A phenylalanine set between two prolines marked the site, presenting its aromatic ring from a loop of the target, an archaeal MIP18 family-like domain-containing protein.

The target sequence was: MEKKDEVVEVLRGVLDPHTGVSVYDMGLISEIVVTNDSVSLTFMPTSPFCPVGVELAKAIRDNVLGIAGVKACNVKVVGHIRADQINKELTA

The starting design, a helical minibinder of 87 residues, was: SREAVRAVIRILREAGSPEARRMARIFRRLFEEGDEAALDELGFFDYDQIRDIFRGMSPRDSRRLARLMAEVFEADDPREFIRRLLQ

Co-folded model of the target and the binder:
Amino acid sequence: MEKKDEVVEVLRGVLDPHTGVSVYDMGLISEIVVTNDSVSLTFMPTSPFCPVGVELAKAIRDNVLGIAGVKACNVKVVGHIRADQINKELTA
Amino acid sequence: SREAVRAVIRILREAGSPEARRMARIFRRLFEEGDEAALDELGFFDYDQIRDIFRGMSPRDSRRLARLMAEVFEADDPREFIRRLLQ
Repeated sequence: MEKKDEVVEVLRGVLDPHTGVSVYDMGLISEIVVTNDSVSLTFMPTSPFCPVGVELAKAIRDNVLGIAGVKACNVKVVGHIRADQINKELTA
Repeated sequence: SREAVRAVIRILREAGSPEARRMARIFRRLFEEGDEAALDELGFFDYDQIRDIFRGMSPRDSRRLARLMAEVFEADDPREFIRRLLQ
């Protein structure tokens, strides 16, 4: 199994609490790039005002970091009114 | 300010679309009635609905709405929000 396939499998387990559907199956994840032991991806919530946007972004990052051999996960949030603040919080 | 909030509510109500009127009611509940749960209801607007609301108003009025939204969400840059939304 390629590492990217492991990332997708993990993301299918991260559910949007409003829909009960995974963030991956809803089409909210894009630009998955695996480089050595690092993963980068883009997350676009369904709404620019999603009230759980930061919590979902953290859940995405933490679940990907749980994959064996992954040492870094960069989640870039786009489309949210608070994207810049959420992205800063994710790197802190 | 209360004056800026009242102006935005009026602008949304006069825009006339169901989405704009719903947003006006959310802001009235939030600011005039102190109903904090109203803020979460903004999360039910998708990108198409928000884009249509902004495209239905003058550039000046859309900046006033964006500024209020930035204040509500404690966002840093209302111009960046508009730019991303309209792309």

All structures and outcomes here were computed, not measured, with each effect judged by comparing predicted interfaces.

That phenylalanine, the target's Phe49, lay against binder residues Leu42, Ile50, Met69, Phe73 and Phe81. Nearby, the binder's Tyr47 nestled among the target's Met44, Thr46, Ser47, Pro48 and Gly79. Every edit below was made to the binder, and each variant was built from and compared with the current lead, initially the starting design.

The first variant changed leucine 42 to threonine, phenylalanine 73 to valine, alanine 75 to glycine and aspartate 76 to serine, and it ranked far worse. Binder Leu42 and Phe73 had covered the target's Phe49, while Phe73 and Ala75 had met the target's Ile81. The variant could not be placed reliably, perhaps because shrinking these side chains together removed too much nonpolar surface.

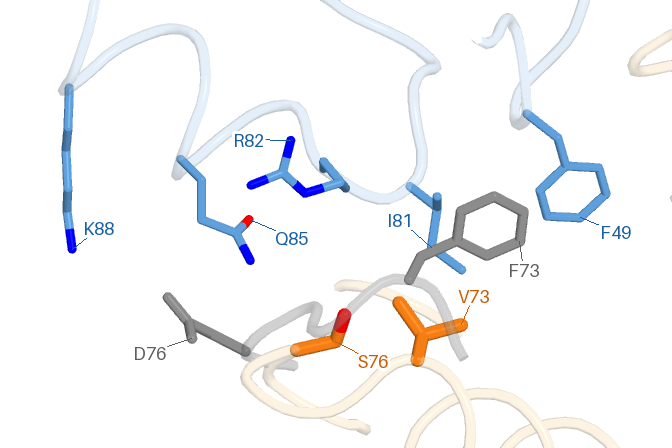
Phenylalanine 73 to valine and aspartate 76 to serine, with old side chains gray, new ones orange and target Phe49, Ile81, Arg82, Gln85 and Lys88 blue. The close-ups each come from a single predicted structure, whose polar contacts are dashed; a bond that most other predictions lack is treated as absent in the text.

Changing tyrosine 47 to arginine, alanine 70 to aspartate, phenylalanine 73 to isoleucine and glutamate 74 to leucine was predicted to weaken binding greatly. The binder's Tyr47 had combined ring packing with hydrogen bonds to the backbone of target Pro45 and Gly79. A flexible, charged arginine seemed a poor substitute, though no dependable pose emerged to show it.

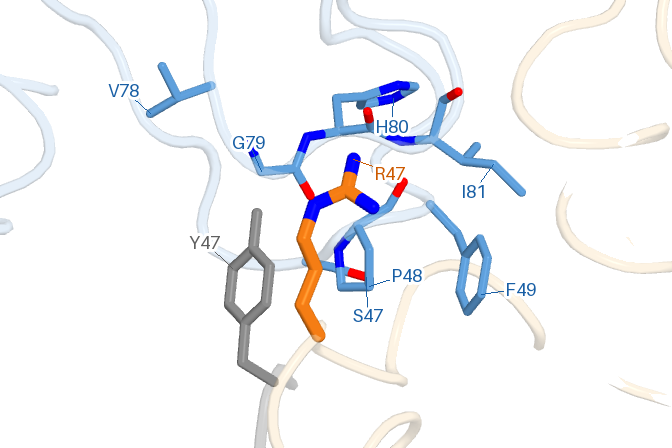
Tyrosine 47 to arginine, beside target Ser47, Pro48, Phe49 and Gly79.

The predicted effect of tyrosine 47 to leucine, phenylalanine 73 to leucine, alanine 75 to leucine and arginine 84 to alanine was strongly negative. The binder's placement became uncertain. Its Arg84 had made no lasting contact, so a likelier cause lay at position 47, where leucine offered neither a flat ring nor a hydroxyl.

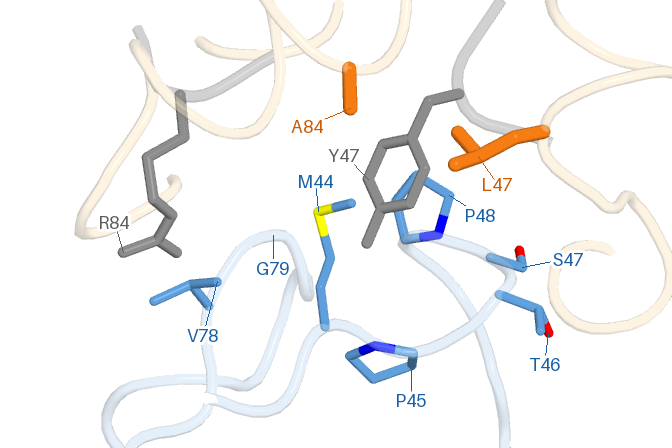
Tyrosine 47 to leucine and arginine 84 to alanine, with target Met44 through Pro48, Val78 and Gly79.

With tyrosine 47 to aspartate, glutamate 74 to alanine, alanine 75 to glycine and phenylalanine 81 to tryptophan, the modelled interface deteriorated sharply. The binder's Phe81 had fitted against target Pro48, Phe49 and Ile81. Tryptophan may have crowded that space, and aspartate at 47 would have been costly to bury, but there was no trustworthy pose to check either idea.

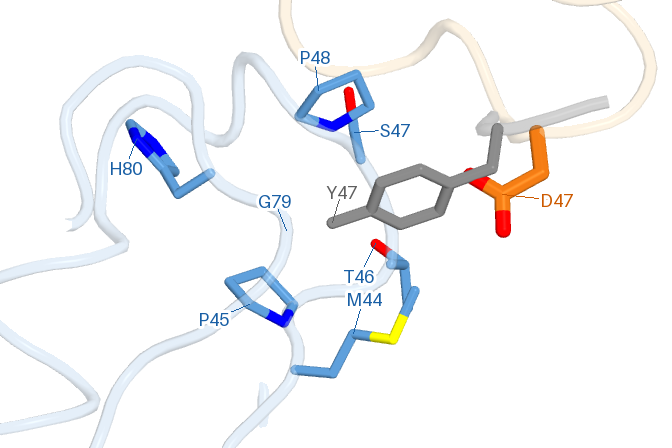
Tyrosine 47 to aspartate, near target Met44, Pro45, Pro48 and Gly79.

A variant combining aspartate 40 to tryptophan, tyrosine 47 to threonine, phenylalanine 73 to leucine and aspartate 76 to threonine ranked worse. The binder's Asp40 had rested on target Pro51, and threonine was probably too short to span the space Tyr47 had filled. Its docking was also unresolved, leaving the milder loss unexplained.

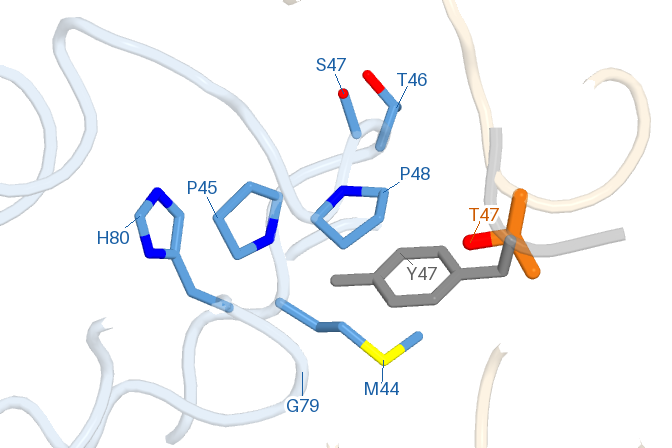
Tyrosine 47 to threonine, with target Met44 through Pro48, Gly79 and His80.

Editing phenylalanine 44 to isoleucine, isoleucine 50 to lysine, phenylalanine 73 to isoleucine and glutamate 74 to lysine was predicted to impair binding severely. Binder Phe44 had leaned on target His18, and binder Ile50 on target Pro48 and Phe49. Those last two rings offered nothing to neutralize a lysine, which may partly explain why no clear pose formed.

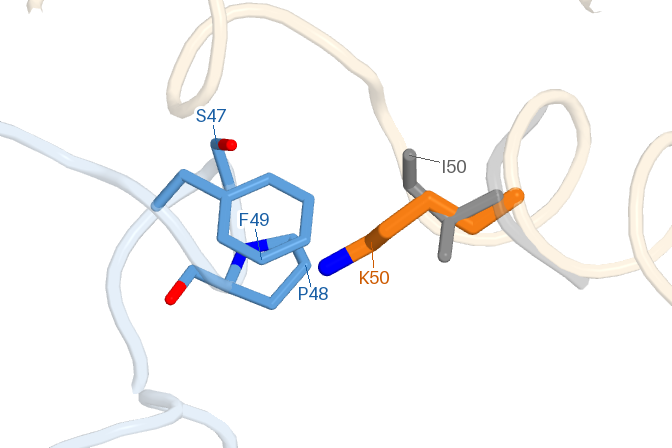
Isoleucine 50 to lysine, beside target Ser47, Pro48 and Phe49.

The single edit of glutamate 80 to aspartate ranked better, and this variant became the current lead. The glutamate had lacked a steady partner, and the shorter aspartate only grazed target Gly79, so the benefit was probably indirect. Binder Asp46 now packed against target Thr46, and binder Tyr47 exchanged its hydrogen bond to target Pro45 for a backbone pairing with Thr46. The backbone bond from binder Glu74 moved from target Gln85 to Arg82, while binder Phe73 stopped packing against that arginine.

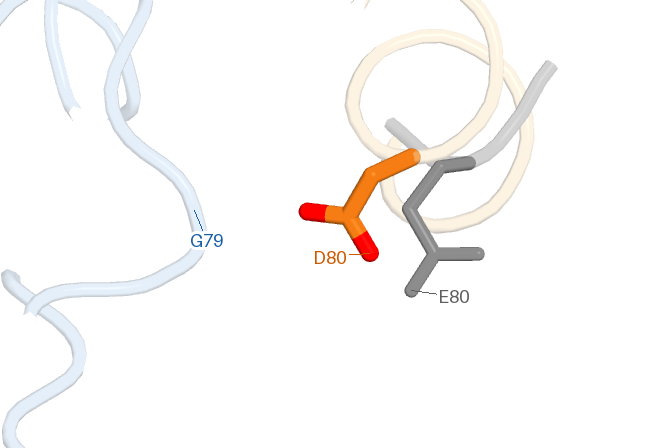
Glutamate 80 to aspartate, next to target Gly79.

On this new background, glycine 43 to asparagine, aspartate 46 to asparagine, phenylalanine 73 to asparagine and arginine 84 to lysine had a large negative predicted effect. In the current lead, Gly43 bonded through its backbone to target Ser47, and Arg84 lay against target Met44 and Val78. The variant had no reliable pose, plausibly in part because a polar amide at 73 was ill suited to target Phe49 and Ile81.

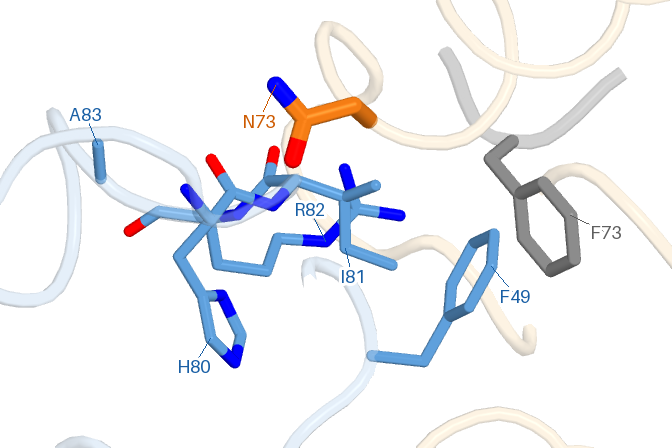
Phenylalanine 73 to asparagine, with target Phe49, Ile81 and Arg82.

Aspartate 40 to lysine, glycine 43 to tyrosine, arginine 51 to tryptophan and aspartate 76 to lysine together ranked far worse. Binder Asp76, marginal at the start, formed a salt bridge with target Arg82 in the current lead and hydrogen-bonded to the backbone of target Asp84 and Gln85. Aspartate suits the exposed amide groups at the start of a helix, whereas a lysine side chain cannot accept their hydrogen bonds. That mismatch may have helped leave the pose undefined.

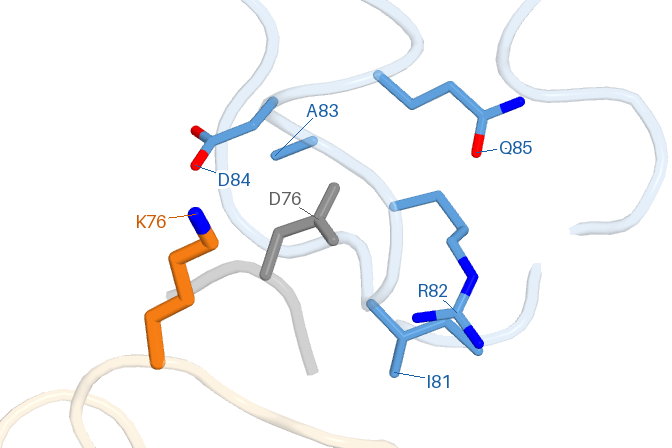
Aspartate 76 to lysine, along target Ile81 through Gln85.

Binding was predicted to weaken markedly with leucine 42 to lysine, isoleucine 50 to valine, arginine 51 to tyrosine and arginine 84 to glutamate. The first two edits added charge and removed bulk where the binder had enclosed target Phe49, and the last reversed a charge beside target Met44 and Val78. Without a credible pose, these possible causes could not be separated.

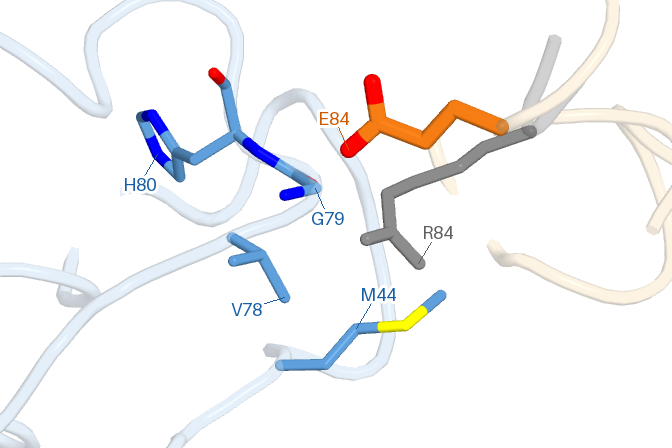
Arginine 84 to glutamate, near target Met44, Val78, Gly79 and His80.

With aspartate 46 to serine, aspartate 48 to arginine, phenylalanine 73 to leucine and glutamate 74 to glycine, the modelled interface improved, and all four edits were carried forward. Binder Leu73 still packed against target Phe49 and Ile81, so an aromatic ring was dispensable there. Both it and Gly74 kept their backbone bonds to target Arg82. Binder Ser46 only brushed the target, Arg48 found no steady partner and Asp76 lost its salt bridge, so the contacts did not explain the gain.

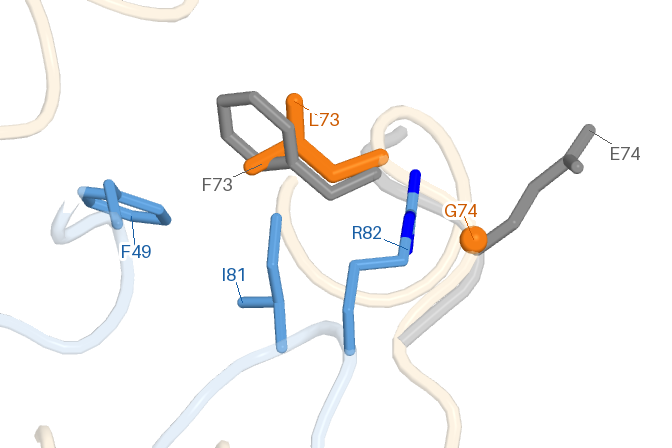
Phenylalanine 73 to leucine and glutamate 74 to glycine, with target Phe49, Ile81 and Arg82.

The next variant, with phenylalanine 45 to tyrosine, tyrosine 47 to valine, methionine 69 to glutamine and phenylalanine 81 to leucine, ranked far worse. Binder Tyr47, Met69 and Phe81 had between them covered target Pro48 and Phe49. Smaller or more polar replacements presumably loosened that cover, and no convincing pose remained.

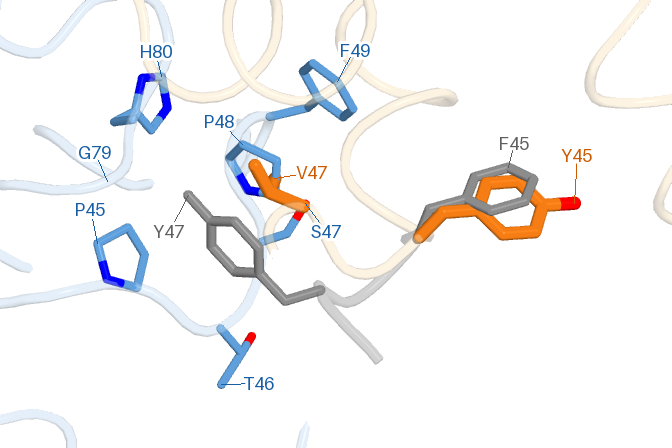
Tyrosine 47 to valine and phenylalanine 45 to tyrosine, beside target Pro45 through Phe49 and Gly79.

Changing alanine 4 to arginine, phenylalanine 31 to histidine, alanine 37 to arginine and leucine 85 to valine was predicted to strengthen binding, making this variant the current lead. Of these binder residues, only Leu85 had even skimmed the target, at Pro48, and none of the replacements made a steady contact. An effect on the binder's own fold or surface charge was possible, but the contacts gave no answer.

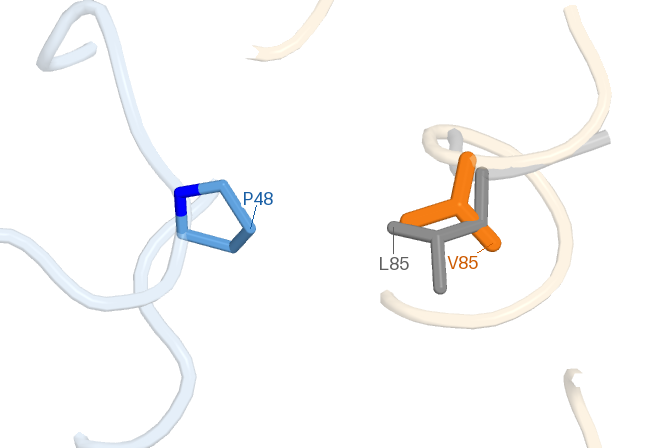
Leucine 85 to valine, shown with target Pro48.

The predicted effect of serine 46 to glutamine, tyrosine 47 to valine, glycine 74 to glutamate and aspartate 76 to serine was strongly negative. Here the new contacts could be read. Binder Val47 reached only target Pro48, losing the tyrosine's wider packing and its hydrogen bonds to target Thr46 and Gly79. Binder Gln46 grazed target His18, Glu74 kept the backbone bond, and Ser76 still bonded to the target helix, though it no longer packed against target Arg82. Losing the tyrosine thus seemed the main cost, and new bonds from binder Arg84 to the backbone of target Pro45 and Thr46 did not compensate.

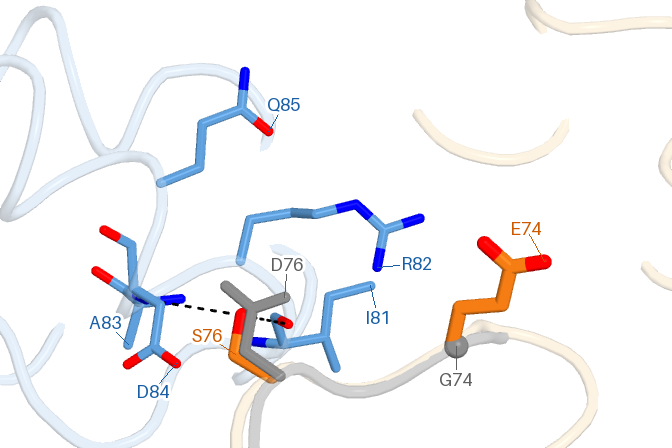
Aspartate 76 to serine and glycine 74 to glutamate, along target Ile81 through Gln85.

Isoleucine 50 to leucine, made alone, left the ranking essentially unchanged and was not kept. Both side chains lay against target Pro48 and Phe49, suggesting that this spot accepted either branching pattern in a nonpolar residue of that size.

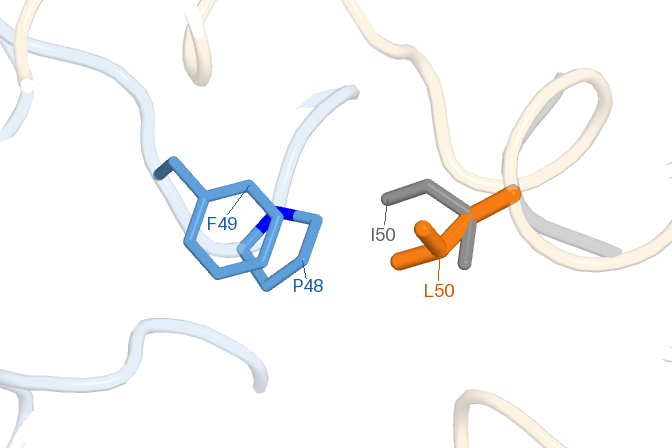
Isoleucine 50 to leucine, beside target Pro48 and Phe49.

After edits of aspartate 40 to valine, glycine 74 to glutamate, aspartate 76 to valine and aspartate 80 to serine, the modelled interface deteriorated greatly. The binder could no longer be positioned with confidence. Earlier leads had tolerated Glu74, so a more plausible culprit was Val76, whose side chain could not hydrogen-bond to the backbone of target Asp84 and Gln85.

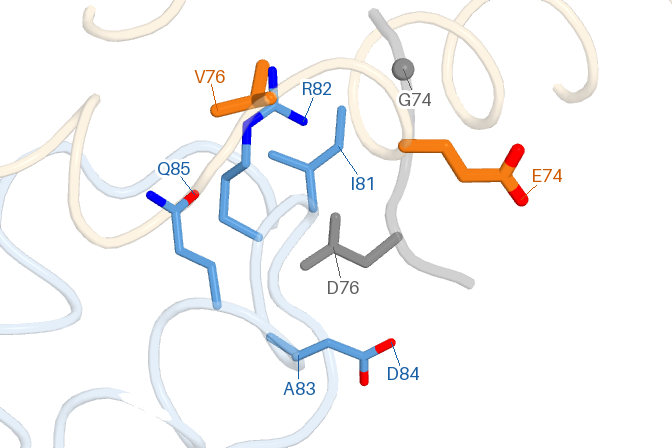
Aspartate 76 to valine and glycine 74 to glutamate, with target Ile81 through Gln85.

A variant with valine 5 to alanine, leucine 39 to glutamate, arginine 51 to histidine and serine 62 to alanine was predicted to improve binding and became the current lead. Binder Leu39 had made only glancing contact with target Phe49, whereas Glu39 formed a salt bridge with target Arg82. The other edited positions had no steady contacts before or after, so this charge pair was the likeliest explanation, although it was never tested alone.

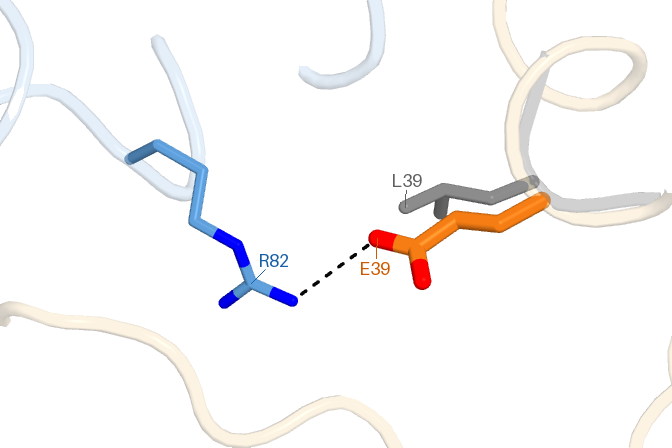
Leucine 39 to glutamate, shown with target Arg82.

That variant was the best overall, ranking far better than the start and having a confidently predicted interface. Its sequence was: SRERARAVIRILREAGSPEARRMARIFRRLHEEGDERAEDELGFFSYRQIHDIFRGMSPRDARRLARLMAEVLGADDPRDFIRRVLQ

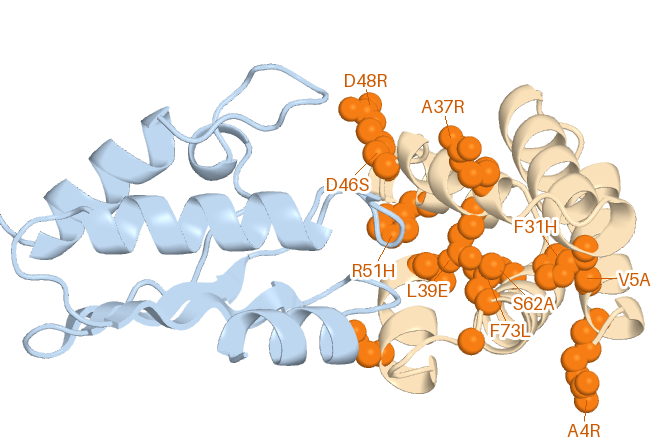
The whole final complex, with the target pale blue, the binder pale orange and side chains that differ from the start as orange spheres.

Taken together, the predictions favored a nonpolar cradle for the target's Pro48, Phe49 and Ile81, built from binder Leu42, isoleucine or leucine at 50, leucine or phenylalanine at 73, Ala75 and Phe81. They also favored tyrosine at binder position 47, offering both a broad ring and a hydroxyl for the backbone of target Gly79. Every variant that replaced it ranked lower, although each carried other edits too.

Around that core, the favored designs kept binder Phe44 on target His18, binder Asp40 on target Pro51, and backbone hydrogen bonds to target Ser47 and Arg82. Acidic side chains suited binder position 76, at the start of the target helix, and apparently position 39, within reach of target Arg82. As far as grouped edits could show, the predictions argued against small or polar residues at binder positions 42 and 73, a charge at 50, resizing the ring at 81, replacing Asp76, and giving up Tyr47.